# Changing a minibinder against diaminopimelate epimerase

The binder covered a surface of Bacteroidota diaminopimelate epimerase made of an exposed strand near the C-terminus and a neighboring loop. The strand offered backbone pairing and hydrophobic side chains flanked by glutamates, while the loop offered arginines, a phenylalanine and accessible backbone groups. All structures and binding outcomes here were computed, and none was tested experimentally.

Target sequence: MKINFYKYQGAGNDFVMLDNRSGDFDTITSEKISLLCDRRFGIGADGLITISESEDKDFDMVYYNADGSQSFCGNGSRCAVRFATHLKLVTNDECSFNSTDGPHHAKISEKNISIDLFVKGSPQKYSDREFFINTGSPHHILISDDLDNEDVKTIGSSIRHSDIYAPDGSNVNFISLFGENSLKIRTYERGVEDETLACGTGITAAALIGSKLGLTPPVKIIAKGGTLFAEFKHDQETDKYSDIWLIGPAEKVFEGTIEI

Starting binder, 90 residues: KKQRLRIKIKISKKEPGFDPKRAYRRLRRFLRRMIANKFDVDDDDDDSEEEKEKVAKEIDEKLKDAFDKLEKNDGDDEVTLTVEITYDAD

The binder's first strand paired with the target's strand, while its first helix and second strand reached the target loop around Arg39 to Gly42. Each mutant was made from the running best, initially this design. Residues belong to the binder unless marked as the target's.

## Lys38Tyr + Val41Glu

Lys38, in the first helix, hydrogen-bonded to the backbone of target Arg39 and Gly42, and loop residue Val41 lay against target Arg40. With both changes made, the binder was predicted to grip far more loosely than the running best. No reliable pose emerged, and the effects of the changes could not be separated.

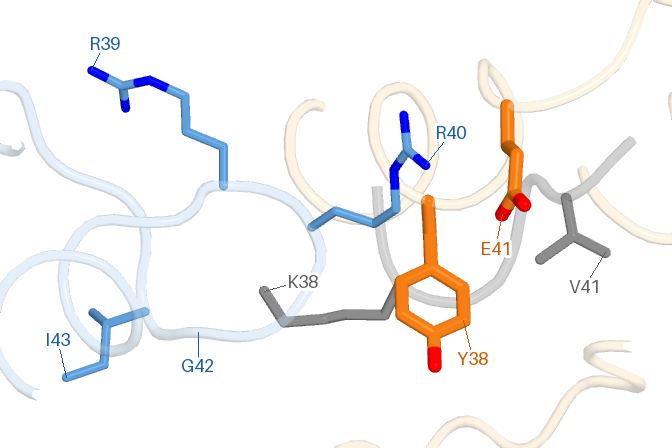
Lys38Tyr + Val41Glu, with old side chains gray, new ones orange, and target Arg39, Arg40, Gly42 and Ile43 blue. Only one of the repeated predictions is pictured each time, with dashes for its possible hydrogen bonds; the text counts only contacts that most of the models share.

## Lys8Glu

Lys8, in the first strand, paired through its backbone with target Glu255 and rested against it. According to the model, reversing its charge likely had no effect on binding. Glu8 paired with target Thr257 instead, and Lys10 gained a salt bridge to target Glu255, which may have compensated. Lys8 was retained.

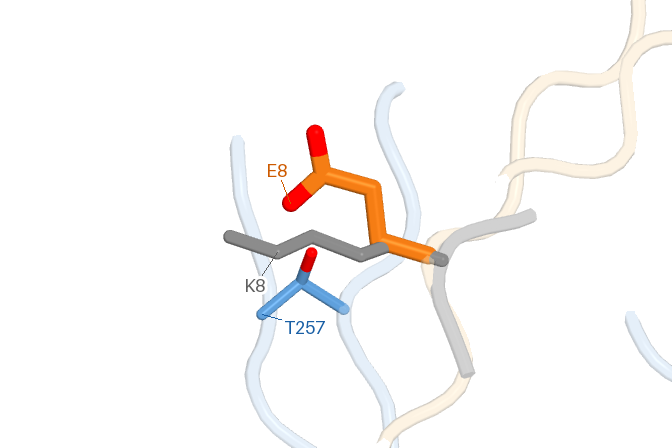
Lys8Glu beside target Thr257, with the old binder laid onto the new pose.

## Lys38Asp

This change put a short acid in place of the lysine bonded to the target loop. The predicted effect was a large reduction in binding, with no dependable pose. Aspartate cannot donate hydrogen bonds to backbone carbonyls and may have repelled them.

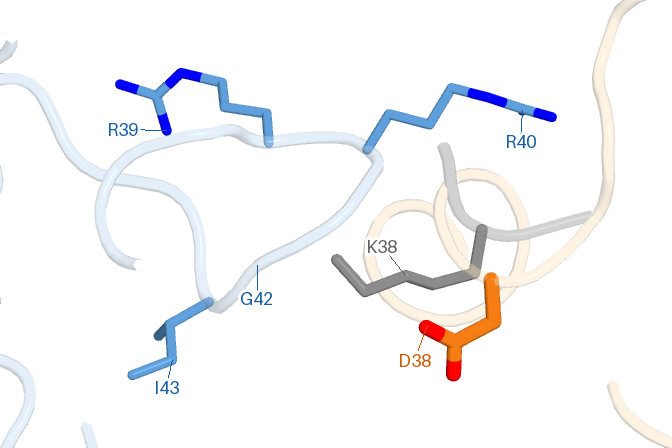
Lys38Asp laid onto the earlier pose, near target Arg39, Arg40, Gly42 and Ile43.

## Gln3Arg

Gln3, early in the first strand, only grazed target Phe41, Ile258, Glu259 and Ile260. Arginine was predicted to improve binding greatly, and this mutant became the running best. Arg3 lay against target Leu35, Ile258 and Ile260 and hydrogen-bonded to the backbone of target Phe41. Its long stem and polar tip probably let it engage strand and loop together.

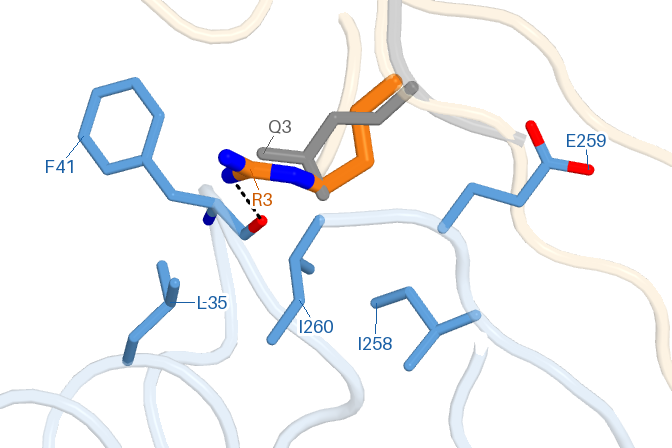
Gln3Arg among target Leu35, Phe41 and Ile258 to Ile260.

## Arg3Lys + Ile7Met

Arg3 bridged the target's strand and loop, while Ile7, also in the first strand, contacted target Phe254. Once both were changed, the modeled grip was far looser. The pose shifted, Lys3 found no steady partner, Met7 only brushed the target, and Arg4 lost its bonds to target Glu259. Either change could have loosened the strand.

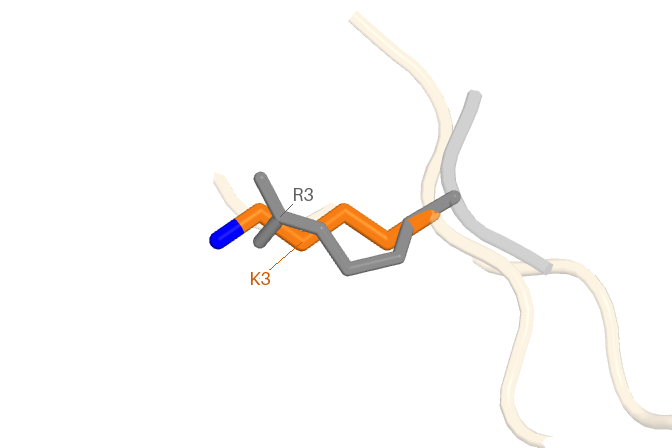
Arg3Lys, with the old binder laid onto the new pose and no target residue close enough to draw.

## Lys38Phe

In the running best, Lys38 hydrogen-bonded with target Arg39, Arg40 and Gly42. The model indicated that phenylalanine likely diminished binding greatly, and it gave no trustworthy pose. An aromatic ring presumably could not replace the amine's hydrogen bonds.

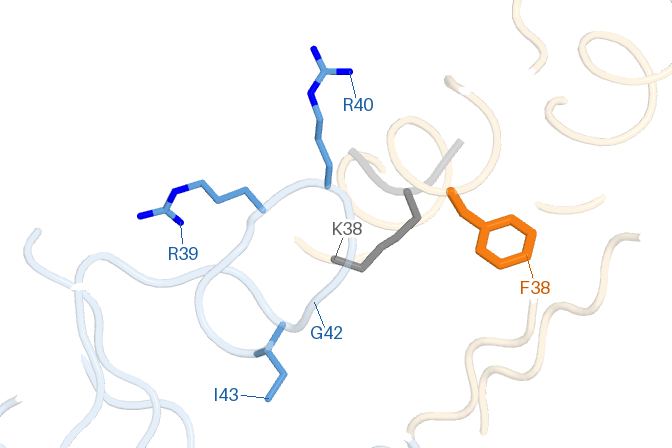
Lys38Phe near target Arg39, Arg40, Gly42 and Ile43.

## Ala89Leu

Ala89, in the C-terminal tail, lightly touched target Phe41. Judged against the running best, leucine's computed effect was neutral. Leu89 merely skimmed target Arg40 and Phe41, apparently finding no pocket to fill, and was not kept.

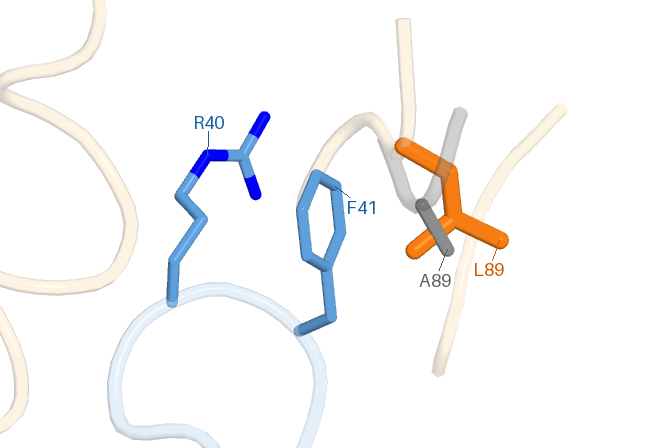
Ala89Leu beside target Arg40 and Phe41.

## Lys38Arg

Here another positive residue replaced the lysine bonded to target Arg39, Arg40 and Gly42. In the model, this probably impaired binding. Arg38 hydrogen-bonded to the backbone of target Arg39, Gly42 and Ile43, but Asn37 lost its contact with target Arg39. The bulkier tip may have offered suitable chemistry with a poorer fit.

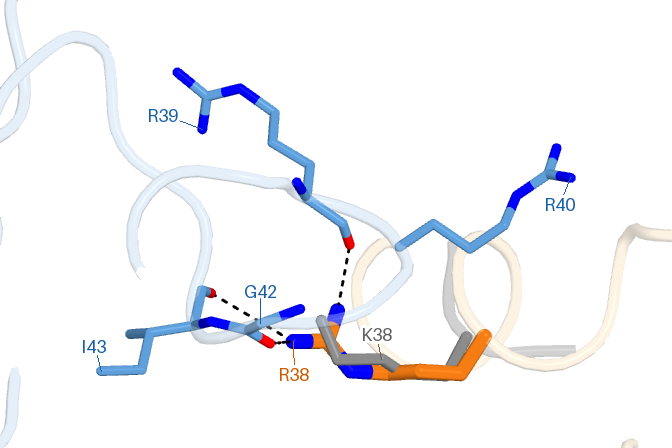
Lys38Arg with target Arg39, Arg40, Gly42 and Ile43.

## Ile7Leu + Lys38Met

Ile7 rested on target Phe254, and Lys38 bonded to the target loop. With these changes, the binder was expected to hold far more loosely. Leu7 kept its predecessor's contact, whereas Met38 only grazed the loop. Losing the amine was the likelier cause, although neither change was tried alone.

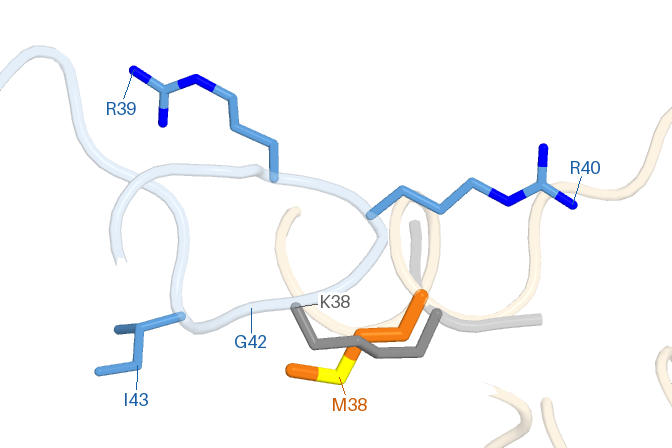
Lys38Met near target Arg39, Arg40, Gly42 and Ile43.

## Tyr87Phe

Tyr87, in the second strand, lay against target Phe41 and hydrogen-bonded to its backbone. By the model's account, removing the hydroxyl likely left binding unchanged. Phe87 kept the ring contact, suggesting that the hydrogen bond was dispensable. The running best retained tyrosine.

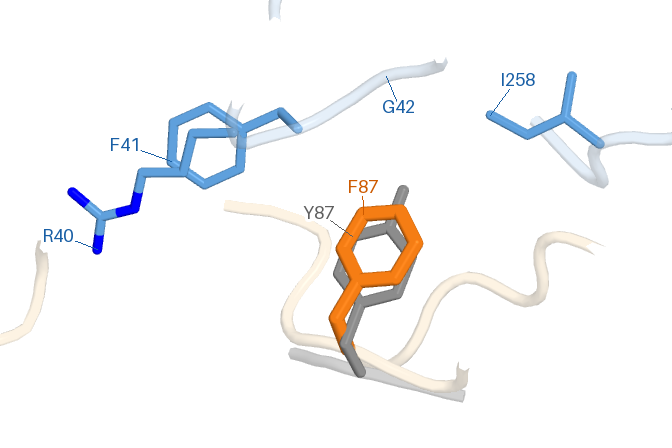
Tyr87Phe with target Arg40, Phe41, Gly42 and Ile258.

## Phe30Arg

Phe30, in the first helix, leaned on target Phe254. The predicted effect of arginine was neutral, and it was not carried forward. Arg30 formed a salt bridge with target Glu251 and contacted target Val253, while Lys8 gained a salt bridge to target Glu255. These gains may have offset the lost aromatic packing.

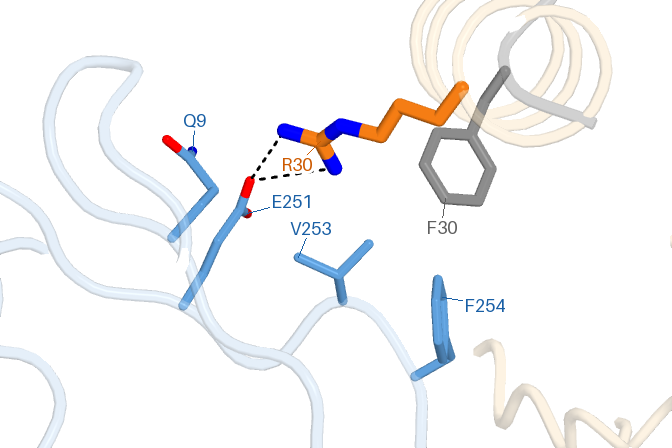
Phe30Arg among target Gln9, Glu251, Val253 and Phe254.

## Tyr87Gln

This change exchanged the ring lying against target Phe41 for an amide. It was predicted to impair binding severely. Gln87 made only a faint contact with target Arg40, and Arg3 lost its hydrogen bond and some of its earlier packing. Since phenylalanine had been tolerated, the ring seemed to be what mattered here.

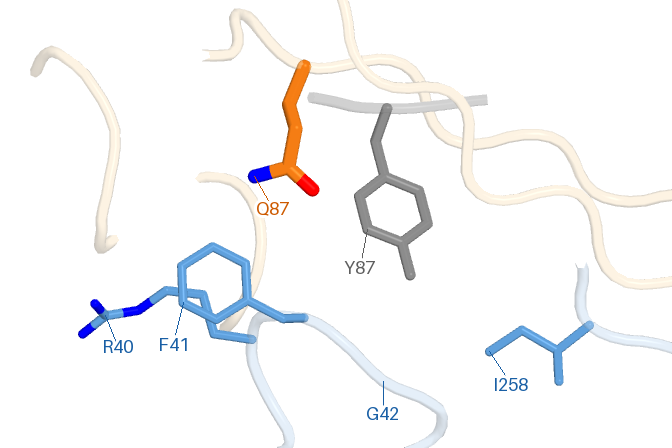
Tyr87Gln with target Arg40, Phe41, Gly42 and Ile258.

## Phe30Trp + Lys38Gly

From the first helix, Phe30 touched target Phe254 and Lys38 bonded to the target loop. Once both were replaced, the predicted grip was much weaker. In a shifted pose, Trp30 kept that packing and hydrogen-bonded to the backbone of target Ile43, but Gly38 hardly reached the loop and Arg3 lost contacts. The missing lysine plausibly contributed, though tryptophan's own effect remained unknown.

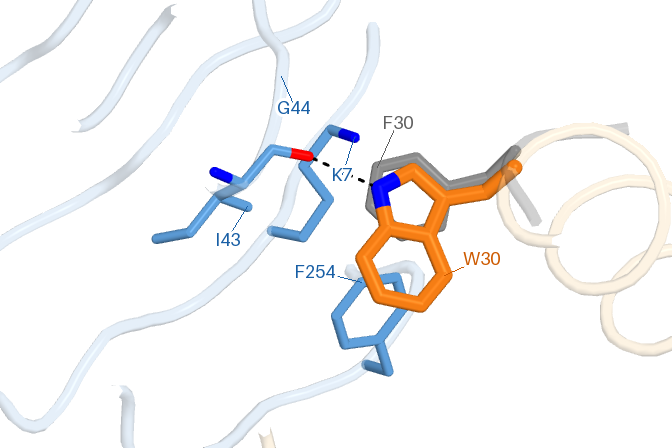
Phe30Trp near target Lys7, Ile43, Gly44 and Phe254, with the old binder laid onto the new pose.

## Arg3Lys

Arg3, which contacted target Leu35, Ile258, Ile260 and the backbone of target Phe41, was now changed alone. The model suggested that lysine diminished binding greatly. Lys3 only brushed target Leu35 and Phe41, and Arg4 lost its backbone pairing with target Glu259. Charge alone seemed insufficient without arginine's reach and broad tip.

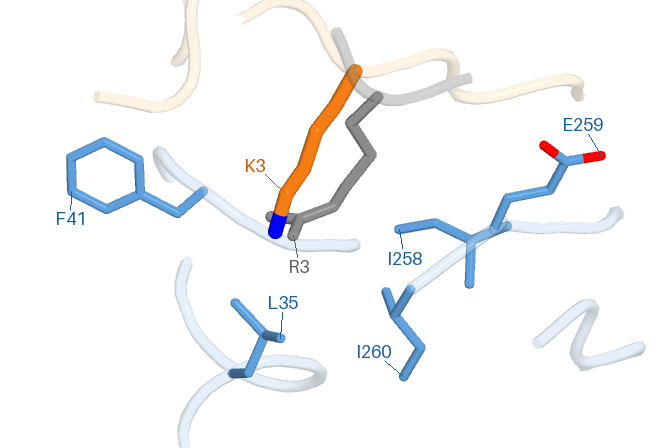
Arg3Lys among target Leu35, Phe41 and Ile258 to Ile260.

## Ile9Ala

Ile9, in the first strand, made glancing contact with target Val253 and Phe254. The computed effect of shortening it was neutral. Ala9 grazed the same residues, so there had probably been little packing to lose. Ile9 stayed.

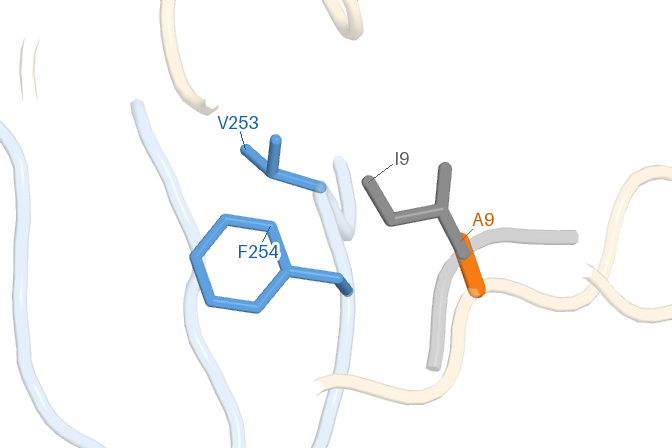
Ile9Ala beside target Val253 and Phe254.

## Ala89Pro

Proline replaced the tail alanine that skimmed target Phe41. In the model, this probably impaired binding greatly. Pro89 made the same light contact, while Arg3 lost packing against target Leu35 and Arg4 against target Glu259. The local contacts did not explain the loss. Because leucine had been tolerated, proline's backbone constraint was a possible cause.

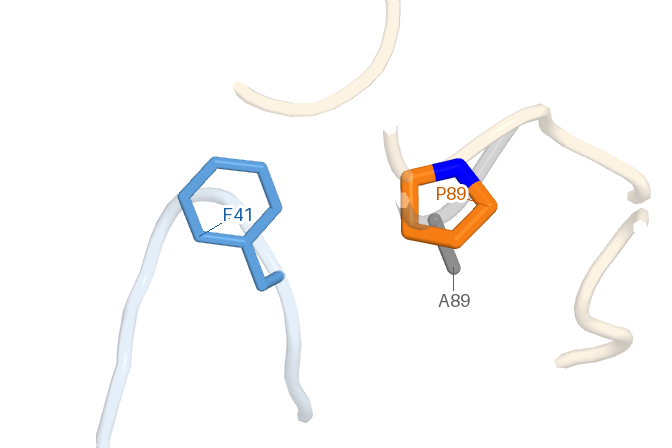
Ala89Pro beside target Phe41.

## Leu5Phe + Arg26Leu

Leu5, in the first strand, contacted target Phe5 and Ile258, and Arg26, in the first helix, formed a salt bridge with target Glu251. With both changes made, the binder was predicted to grip more tightly, and this mutant became the running best.

The binder's Phe5 lay against target Gly42, Ile43 and Ile258, and Leu26 against target Glu251. The pose shifted, bringing Ile7 onto target Phe5 and Ile258. Arg3 now rested on target Phe41, giving up its hydrogen bond and its packing against target Leu35 and Ile258. The new ring may have filled the space between the target's loop and strand, but neither change could be credited alone.

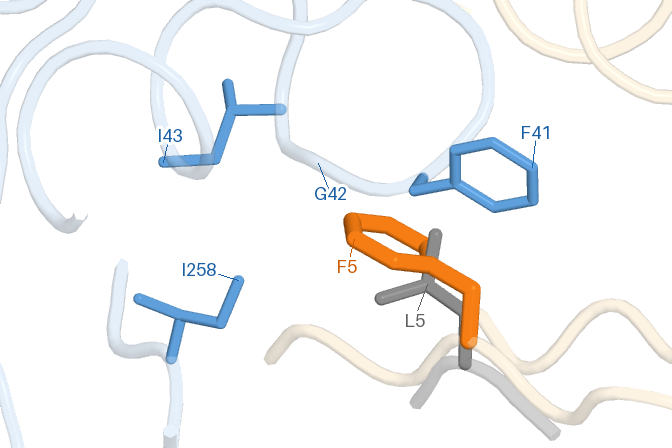
Leu5Phe near target Phe41, Gly42, Ile43 and Ile258, with the old binder laid onto the new pose.

## Gln3Arg + Leu5Phe + Arg26Leu

The best design overall carried these three changes. It was predicted to bind far better than the start, with a confidently modeled interface.

Final sequence: KKRRFRIKIKISKKEPGFDPKRAYRLLRRFLRRMIANKFDVDDDDDDSEEEKEKVAKEIDEKLKDAFDKLEKNDGDDEVTLTVEITYDAD

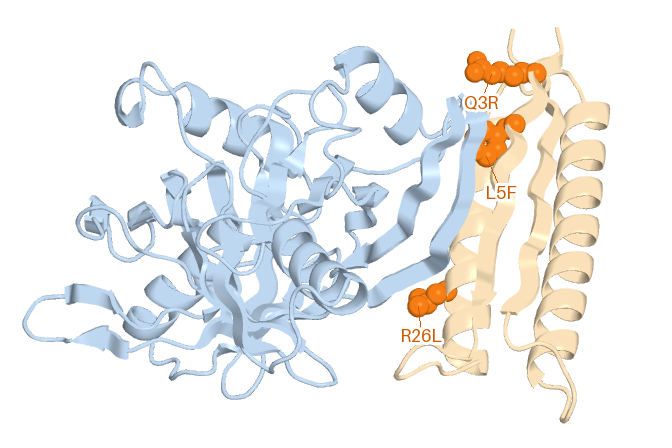
The final complex, with the target pale blue, the binder pale orange and the side chains from Gln3Arg + Leu5Phe + Arg26Leu as orange spheres.

## What this target wanted from a binder

At the target loop, the predictions favored lysine at position 38, probably because its amine fitted the backbone carbonyls. They favored arginine at position 3 over glutamine or lysine, and an aromatic ring at position 87 against target Phe41, with the hydroxyl optional.

Along the target strand, the favored design paired the backbones of Lys8 and Lys10 with target Thr257 and Glu255. Hydrophobic side chains at positions 5 and 7 together covered target Ile43, Phe254 and Ile258. Phenylalanine at 5 and leucine at 26 were supported only as a pair. Positions 8, 9 and 30 each tolerated a very different residue, at least before the pose shifted.

The predictions argued against replacing Lys38 or Arg3, even with the same charge, against removing the ring at 87, and against proline at 89.